Engineer: A large, flat tryptophan on a target helix, with two aspartates further along that helix, stands out at this site. What are we looking at?

Analyst: The target is methylated-DNA–protein-cysteine methyltransferase, from a family known for repairing alkylated DNA. The binder is a small helical protein. Every structure here, and every effect on binding, comes from a prediction model and not from a laboratory test.

Target: MRTEYIDAVLRIAALIPSGRVLAYGDVAEMINNGGPRPIGSVMSHYGDQVPWWRVLRASGRPPEGHDERALAQYRLEQTPLRGKTSGEDSSWRVDIVQARWQPDEQSWLEIDRIADSLEPAVRVLSEPDDLMGS

Starting binder: MRTKRLRRIQRRILFKVRHLIYKLARLIGFDEYFEFRYYYFSLAYRYFLEKLEDAGYILDAYEREYFRRDFLRQLEDMFEEYAEEVRRRRQ

Predicted structure:
Amino acid sequence: MRTEYIDAVLRIAALIPSGRVLAYGDVAEMINNGGPRPIGSVMSHYGDQVPWWRVLRASGRPPEGHDERALAQYRLEQTPLRGKTSGEDSSWRVDIVQARWQPDEQSWLEIDRIADSLEPAVRVLSEPDDLMGS
Amino acid sequence: MRTKRLRRIQRRILFKVRHLIYKLARLIGFDEYFEFRYYYFSLAYRYFLEKLEDAGYILDAYEREYFRRDFLRQLEDMFEEYAEEVRRRRQ
């Protein structure tokens, strides 16, 4: 996996404000590169230095294997939650409709700079083979 | 390059559409939304084209085919991602 891609994913994760979240698919869409699965891989392997709990599954469930650590952060940040948060059979998740980050103009400009620094997963307009190869 | 500008416009539109998909699926139920998914994709793509026209962009043949296919593919991926999560919750 390319260093430029890893850096772009981590930089977007670092932009997410306290109390807000994005799904893996949101990040993938923002950079127009790959799908949600590579985003999850980057966060799993390289996410230690960024607010990794703010990038989660589309269902609102936290990164796999980190439920307790993530819940602690969501409570500190007052991230909107749904469901039961107590007991061994807790069924909580982030309320992604309420918690989803809506970037302002300045943040969109930064996202644009990050995404523009990557080769798109589809390089159609800069490589005629990709456009014509269908 | 104008390709970067076109992708910036697409990026914002798809981000907004994904939020509406989350809200609609919660409100009207997944089965209703799934039944009409291509209708929703068609409306989103028409909105994209309107935003391009308003911004003064006229797509050439390669750009039009590229964005048509990519836009529909991303919307389909977006929908399938949500559908998988809904099915898992019900099991």
């Amino acid at each position: 996996m390319r260093t430029e891609y890893i850096d772009a994913v981590l930089r977007i994760a670092a932009l997410i404000p306290s109390g807000r979240v994005l799904a893996y698919g949101d990040v993938a869409e923002m950079i127009n590169n790959g799908g949600p699965r590579p985003i999850g891989s980057v966060m799993s392997h390289y996410g230690d230095q960024v607010p990794w709990w703010r990038v989660l599954r589309a269902s609102g469930r936290p990164p796999e294997g980190h439920d307790e650590r993530a819940l602690a952060q969501y409570r500190l940040e007052q991230t909107p939650l749904r469901g039961k948060t107590s007991g061994e059979d807790s069924s909580w998740r982030v309320d992604i409709v309420q918690a989803r980050w809506q970037p302002d103009e300045q943040s969109w400009l930064e996202i644009d700079r990050i995404a523009d620094s990557l080769e798109p997963a589809v390089r159609v307009l800069s490589e005629p083979d990709d456009l014509m190869g269908s | 390059m104008r390709t970067k500008r076109l992708r910036r416009i697409q990026r914002r539109i798809l981000f907004k559409v994904r939020h509406l998909i989350y809200k609609l699926a919660r409100l009207i139920g997944f089965d209703e939304y799934f039944e009409f998914r291509y209708y929703y994709f068609s409306l989103a793509y028409r909105y994209f084209l309107e935003k391009l026209e308003d911004a003064g962009y006229i797509l050439d043949a390669y750009e039009r085919e590229y964005f048509r296919r990519d836009f529909l593919r991303q919307l389909e991926d977006m929908f399938e991602e949500y559908a998988e999560e809904v099915r898992r919750r019900r099991q």

Analyst: The tryptophan is target Trp108, and the aspartates are Asp112 and Asp116. In the starting model, binder helix 1 lies along them, with Phe15 against Trp108 and Arg11 and Arg12 paired with Asp112. Binder helix 3 also reaches the target. Each candidate is judged against the incumbent, the best design so far, and replaces it only if predicted to bind better.

Engineer: The first candidate carries Thr3→Ser in the leading loop, Arg7→Asn in helix 1, and Gln74→Arg and Glu81→Asp in helix 3. How does it do?

Analyst: Predicted binding is improved, so all four changes carry forward. Gln74 only grazes the target, whereas Arg74 forms a salt bridge with target Glu29. Asp81 moves from target Ala58 to Arg57. The new charge pairing at Glu29 may contribute, but the four changes aren't separated. Positions 3 and 7 have little contact before or after.

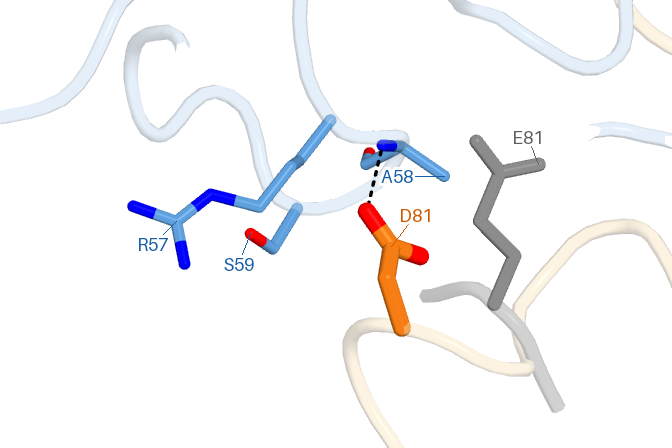
Close-up of Glu81→Asp near target Arg57, Ala58 and Ser59, with the old side chain gray, the new one orange and the target's residues blue. Dashes in these pictures mark polar contacts in a single prediction; a bond that most other predictions lack is treated as absent in the text.

Engineer: Next, Arg12→Lys in helix 1, beside Trp108 and Asp112, with Glu80→Leu in helix 3.

Analyst: This candidate is expected to be a much weaker binder. Lys12 keeps both the contact with Trp108 and the salt bridge with Asp112. Leu80, however, can't replace the salt bridge Glu80 makes with target Arg37. That lost charge pair is a plausible reason, though the lysine isn't cleared.

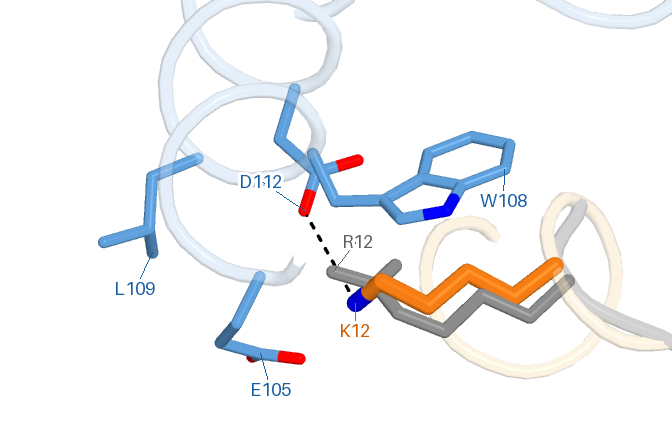
Close-up of Arg12→Lys with target Glu105, Trp108, Leu109 and Asp112.

Engineer: What about Tyr22→Leu in helix 1, paired with Glu85→Val in helix 3?

Analyst: It scores below the incumbent in the prediction. Tyr22 hydrogen-bonds to target Asp26 and lies against Ala58, Ile96 and Arg100; Leu22 merely brushes Val97 and Arg100. Leucine has no polar group to offer Asp26, which probably hurts. Val85 does gain contact with Ser59, but the whole binder also shifts.

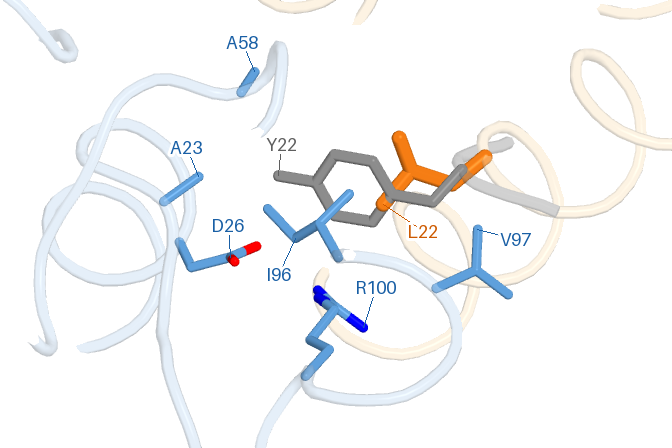
Close-up of Tyr22→Leu with target Ala23, Asp26, Ala58, Ile96, Val97 and Arg100.

Engineer: Now four together: Arg8→Asn and Phe15→Val in helix 1, and Tyr62→Val and Asp77→Glu in helix 3.

Analyst: Predicted binding is greatly reduced. Asn8 still touches Asp112 but loses the salt bridge with Asp116. Val15 keeps Trp108 and Met30 but gives up Leu22, Arg100, Gln102 and Pro103 as side-chain neighbors. Glu77 no longer meets Pro36, and position 62 has no steady contact either way. Lost charge and lost bulk could both matter; the blame can't be divided.

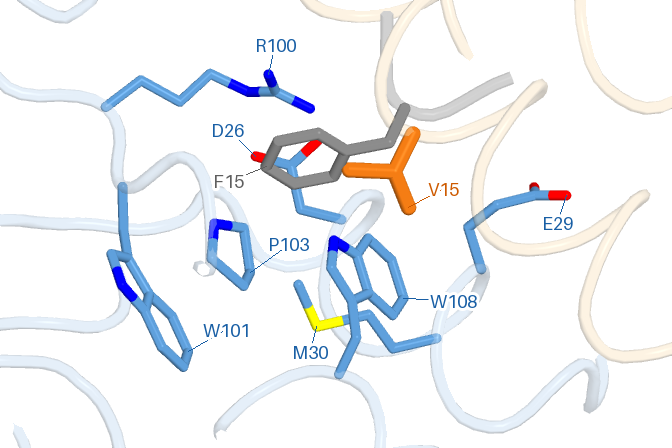
Close-up of Phe15→Val with target Asp26, Glu29, Met30, Arg100, Trp101, Pro103 and Trp108.

Engineer: Arg12→Val, then, with Glu85→Gln?

Analyst: The pair is expected to hurt badly. Val12 still rests on Trp108, but its salt bridge with Asp112 is gone, as an uncharged side chain would suggest. Arg8 turns from Asp116 to Asp112, leaving Asp116 without that partner. Residue 85 only grazes Arg61 in both models.

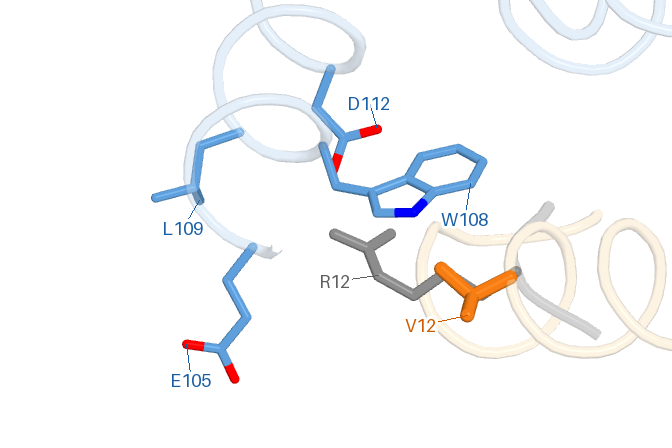
Close-up of Arg12→Val with target Glu105, Trp108, Leu109 and Asp112.

Engineer: And two greasy replacements in helix 1, Arg8→Phe and Arg12→Ile?

Analyst: Far below the incumbent, by the model's reckoning. Phe8 gains contact with Trp108 and Ile12 keeps it, yet the salt bridges from these positions to Asp116 and Asp112 vanish. Lys4 picks up Asp116, evidently without making up the difference. Greasy contact seems a poor trade for charge beside these acids.

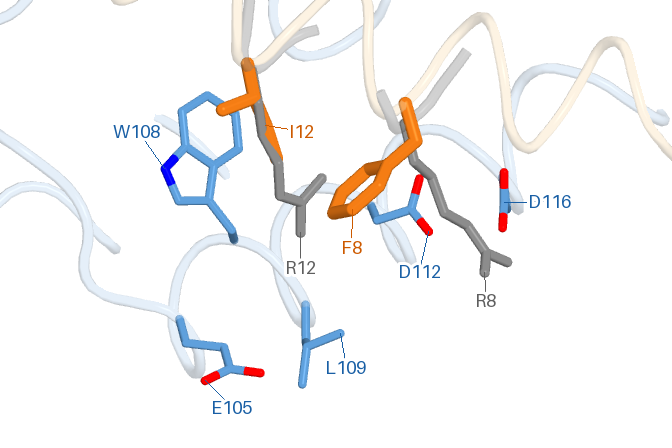
Close-up of Arg8→Phe and Arg12→Ile with target Glu105, Trp108, Leu109, Asp112 and Asp116.

Engineer: Phe15→Tyr adds just a hydroxyl. It comes with Arg26→Leu in helix 1, and Asp77→Lys and Glu85→Leu in helix 3.

Analyst: Predicted binding is much reduced. Tyr15 keeps most of the phenylalanine's neighbors and gains a hydrogen bond to the backbone of target Trp101, losing only Gln102. Elsewhere, Leu26 gives up a salt bridge with Asp95, and Lys77 leaves Pro36. Those losses may outweigh the gain, but the contacts don't settle whether tyrosine itself is harmful.

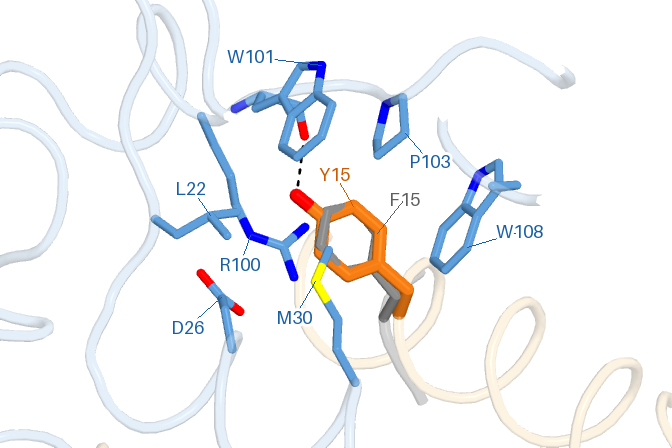
Close-up of Phe15→Tyr with target Leu22, Asp26, Met30, Arg100, Trp101, Pro103 and Trp108.

Engineer: What happens with Phe15→Pro, His19→Tyr and Tyr22→Leu along helix 1, plus Glu63→Ile in helix 3?

Analyst: A much weaker binder is expected. Pro15 keeps only its backbone hydrogen bond to Arg100, and every side-chain contact of Phe15 disappears. Tyr19 loses the hydrogen bond to Gln102, and Leu22 loses the one to Asp26. Ile63 does reach Val124. Proline commonly disrupts helices, which may explain part of this, but the changes are not isolated.

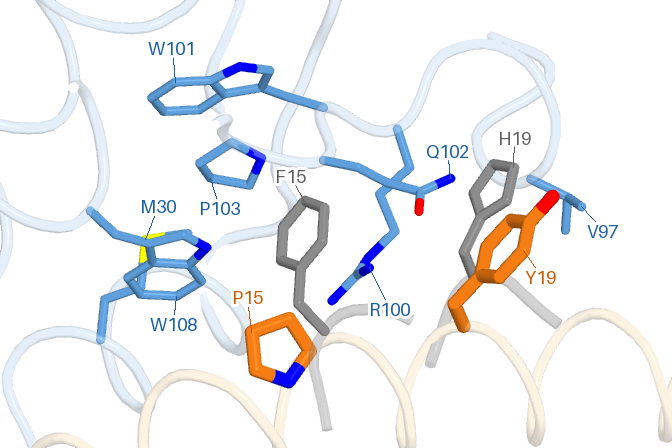
Close-up of Phe15→Pro and His19→Tyr with target Met30, Val97, Arg100, Trp101, Gln102, Pro103 and Trp108.

Engineer: Phe15→Val again, this time with only Arg88→Ala in helix 3.

Analyst: The candidate scores far below the incumbent in the prediction. Residue 88 has no steady target contact in either model, so suspicion falls mainly on position 15. Valine again loses Leu22, Arg100, Gln102 and Pro103 while keeping Trp108 and Met30. It is probably too small to fill the space.

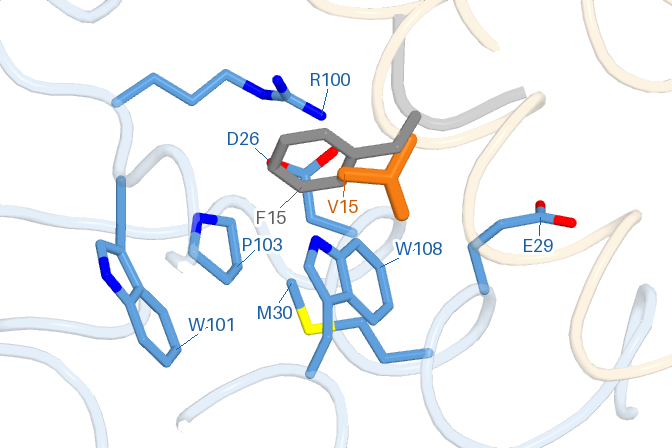
Close-up of Phe15→Val with target Asp26, Glu29, Met30, Arg100, Trp101, Pro103 and Trp108.

Engineer: Consider Arg8→Leu and Leu14→Ile in helix 1, with Met78→Ala and Tyr82→Phe in helix 3.

Analyst: Together they are expected to hurt a great deal. Leu8 touches Asp112 but cannot pair with Asp116, a likely cost of removing the charge. Ile14 keeps its contact with Glu29. Phe82 trades Ser59 for Ala58, and Ala78 loses a glancing touch on Ala58. No single change can be held responsible.

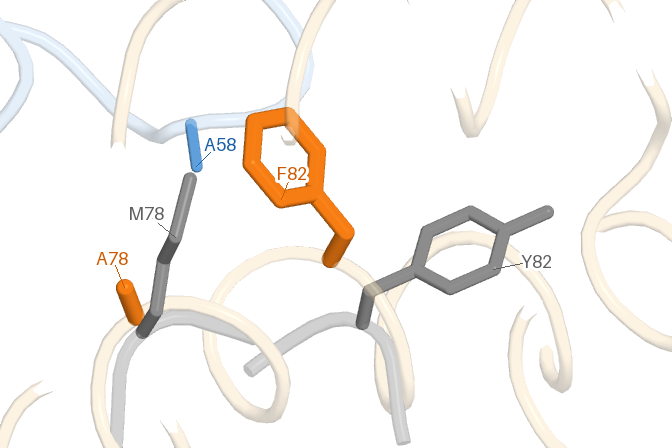
Close-up of Tyr82→Phe and Met78→Ala near target Ala58, with the old binder laid onto the new pose.

Engineer: Arg12→Lys returns, now alongside Glu84→Gln in helix 3.

Analyst: Predicted binding is reduced. Lys12 again holds both Trp108 and Asp112, and residue 84 has no steady contact before or after. The listed contacts at the changed positions therefore don't explain the drop. The binder does shift, and Glu80 loses its salt bridge with Arg37.

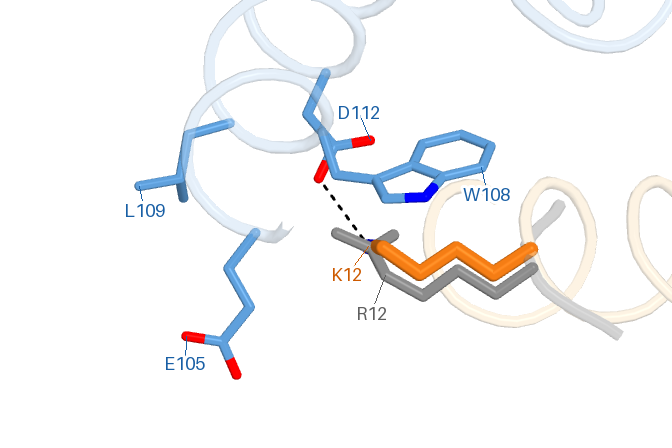
Close-up of Arg12→Lys with target Glu105, Trp108, Leu109 and Asp112.

Engineer: Then Arg18→Tyr and Arg26→Met, both in helix 1.

Analyst: This one is expected to be a stronger binder, and it becomes the incumbent with both changes. Arg18 pairs with Asp26 but sits close to target Arg100, which has the same charge. Tyr18 drops both and hydrogen-bonds to Glu29 instead. Met26 keeps Val97, losing a salt bridge with Asp95 along with the nearness to like-charged Arg82. Relief from positive crowding may help, though the two changes arrive together.

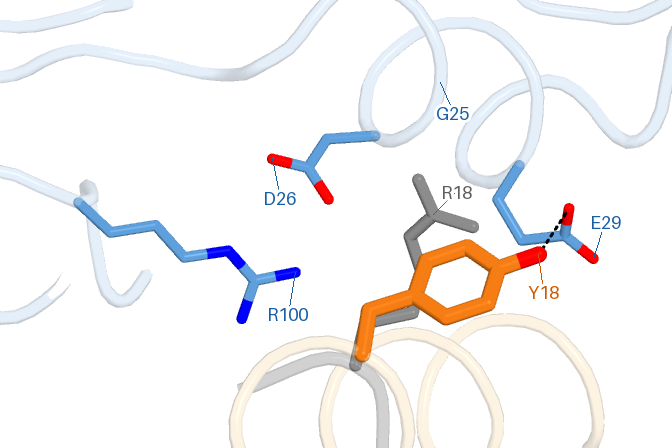
Close-up of Arg18→Tyr with target Gly25, Asp26, Glu29 and Arg100.

Engineer: Against that incumbent, try Arg2→Phe and Ser3→Arg in the loop, with Asn7→His and Tyr18→Arg in helix 1.

Analyst: Predicted binding falls a long way. Arg18 regains its salt bridge with Asp26 but loses the hydrogen bond to Glu29. Nearby, Tyr22 lets go of Asp26 and Arg100. His7 swaps Glu119 for Asn32, while the loop residues do little in either model. The weakened hold of Tyr22 is one plausible cause among several.

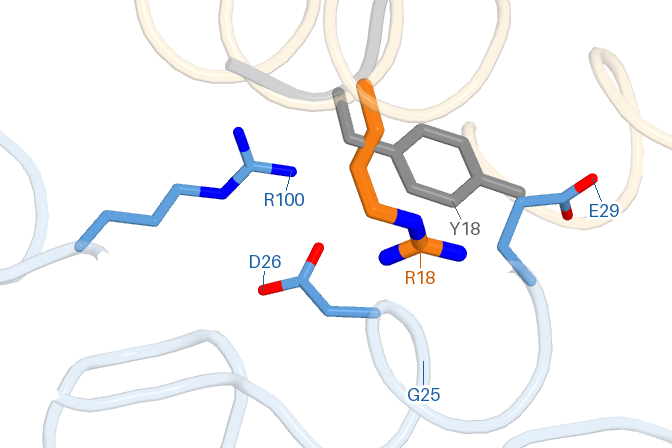
Close-up of Tyr18→Arg with target Gly25, Asp26, Glu29 and Arg100.

Engineer: How about Tyr62→Glu and Glu85→Val, both in helix 3?

Analyst: It should bind less well, according to the model. In this incumbent, Tyr62 rests on target Leu131, and Glu85 forms salt bridges with Arg61 and Arg93. Both replacements lose their target contacts. A charged side chain suits leucine poorly, and valine can't pair with arginines, so either change could contribute.

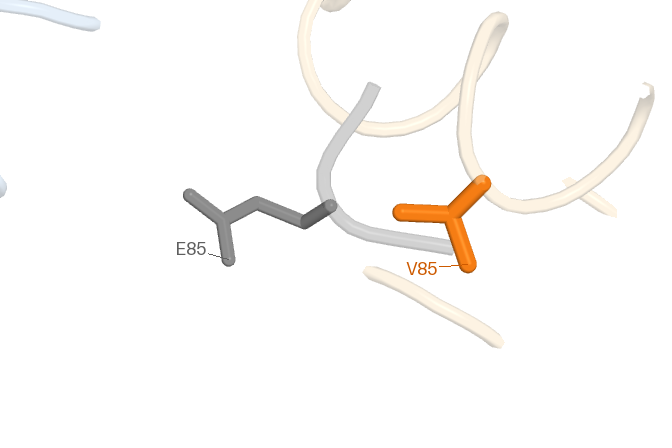
Close-up of Glu85→Val with the old binder laid onto the new pose; no target residue is close enough to be drawn.

Engineer: Gln10→Phe with His19→Tyr, both in helix 1?

Analyst: The prediction puts it below the incumbent. Phe10 loses the contact Gln10 had with Leu125. Tyr19 stays on Val97 and Arg100 but exchanges the hydrogen bond to Gln102 for one to the backbone of Val97. Contacts with Leu125, Leu131 and Ser126 also disappear elsewhere, so a looser fit there may matter.

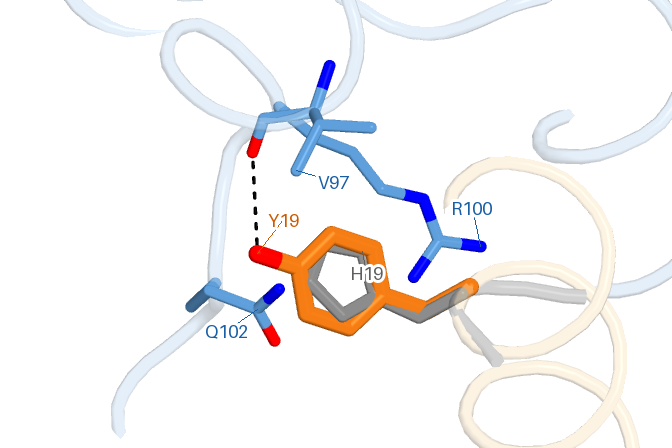
Close-up of His19→Tyr with target Val97, Arg100 and Gln102.

Engineer: Next is Lys4→Leu at the start of helix 1, with Tyr62→Glu.

Analyst: Predicted binding is reduced. Lys4 lies against Asp116 and Tyr62 against Leu131; neither replacement has a steady contact. Leucine next to an acid and glutamate next to a leucine are both poor matches, which fits the result without dividing the blame. Arg11 also loses Met30 and Asn32.

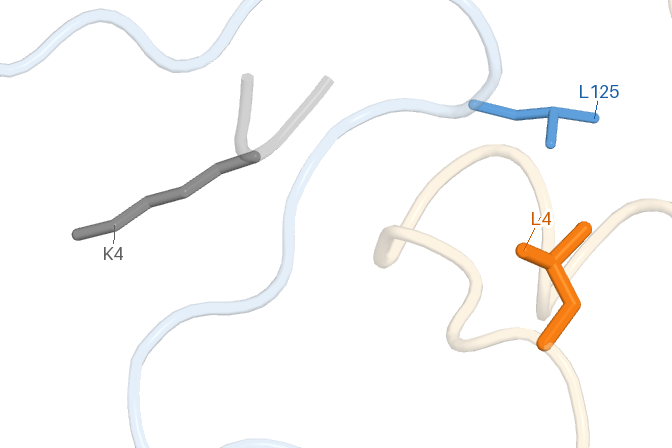
Close-up of Lys4→Leu near target Leu125, with the old binder laid onto the new pose.

Engineer: Leu6→Asp, Gln10→Ala and Phe15→Val in helix 1, with Tyr66→Glu in helix 3?

Analyst: A far weaker binder is expected; the model can't even place it reliably, so there are no new contacts to compare. In the incumbent, Leu6 lies on Glu127, Gln10 on Leu125, Tyr66 on Leu131 and Phe15 around Trp108. Putting aspartate near Glu127 probably adds repulsion, but all four changes share the result.

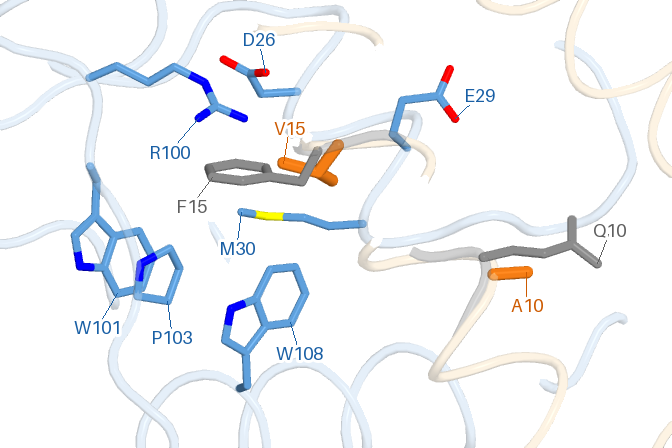
Close-up of Phe15→Val and Gln10→Ala with target Asp26, Glu29, Met30, Arg100, Trp101, Pro103 and Trp108.

Engineer: And His19→Tyr with Met78→Ile in helix 3?

Analyst: It scores below the incumbent in the prediction. Tyr19 again gives up Gln102 for the backbone of Val97. Ile78 loses Gly25 and just grazes Ala58. Contacts with Leu125, Pro128 and Leu131 go too, so the cause may lie partly away from the changed residues.

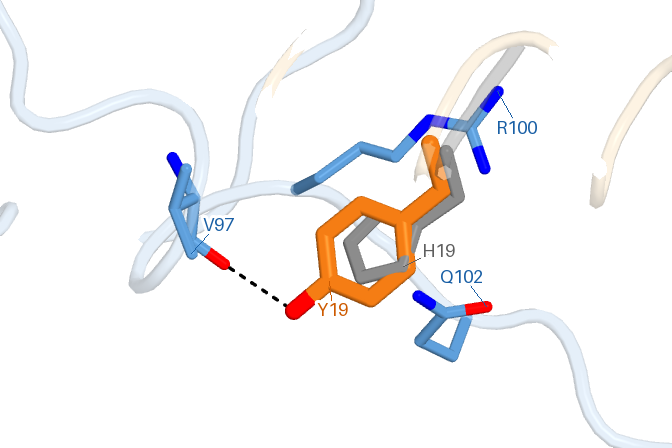
Close-up of His19→Tyr with target Val97, Arg100 and Gln102.

Engineer: Which design stands as the best overall?

Analyst: The one that gained Tyr18 and Met26, on top of Ser3, Asn7, Arg74 and Asp81. It is predicted to bind far better than the starting design.

Final binder: MRSKRLNRIQRRILFKVYHLIYKLAMLIGFDEYFEFRYYYFSLAYRYFLEKLEDAGYILDAYEREYFRRDFLRRLEDMFEDYAEEVRRRRQ

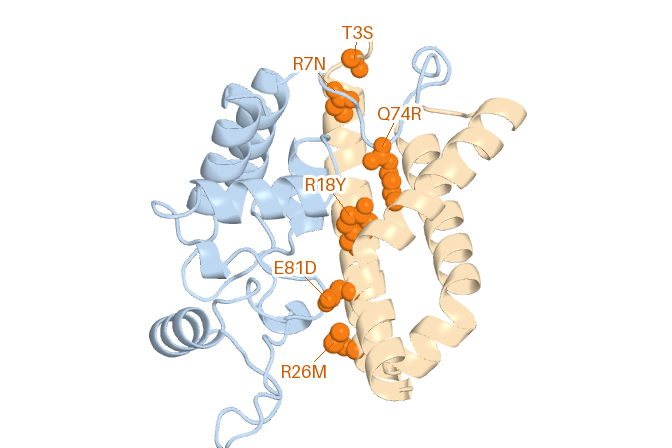
The whole final complex, target pale blue and binder pale orange, with the side chains that differ from the start as orange spheres.

Engineer: So what does this target want from a binder?

Analyst: The predictions favor positive charge facing Asp112 and Asp116. Lys4, Arg8, Arg11 and Arg12 supply it, and every uncharged replacement tried at 4, 8 or 12 came in a losing candidate. Charge alone may not suffice at 12, since lysine also lost twice.

Around Trp108, Met30 and Pro103, they favor phenylalanine at 15. Valine, tyrosine and proline all fell far short, though always in company; the case against valine is clearest. Nearby, an uncharged tyrosine at 18 suits Glu29 beside Arg100, histidine at 19 reaches Gln102, and tyrosine at 22 serves Asp26 and Arg100.

In helix 3, Glu85 suits Arg61 and Arg93, and Asp81 suits Arg57 and Ser59. Toward Leu125 and Leu131, broad, mostly greasy side chains such as Tyr62, Tyr66 and Phe67 look right.

What to avoid is greasy residues in place of the arginines facing the aspartates, small ones at 15, and acids against Leu131 or Glu127. Most of these changes were tested in groups, so they are leanings, not rules.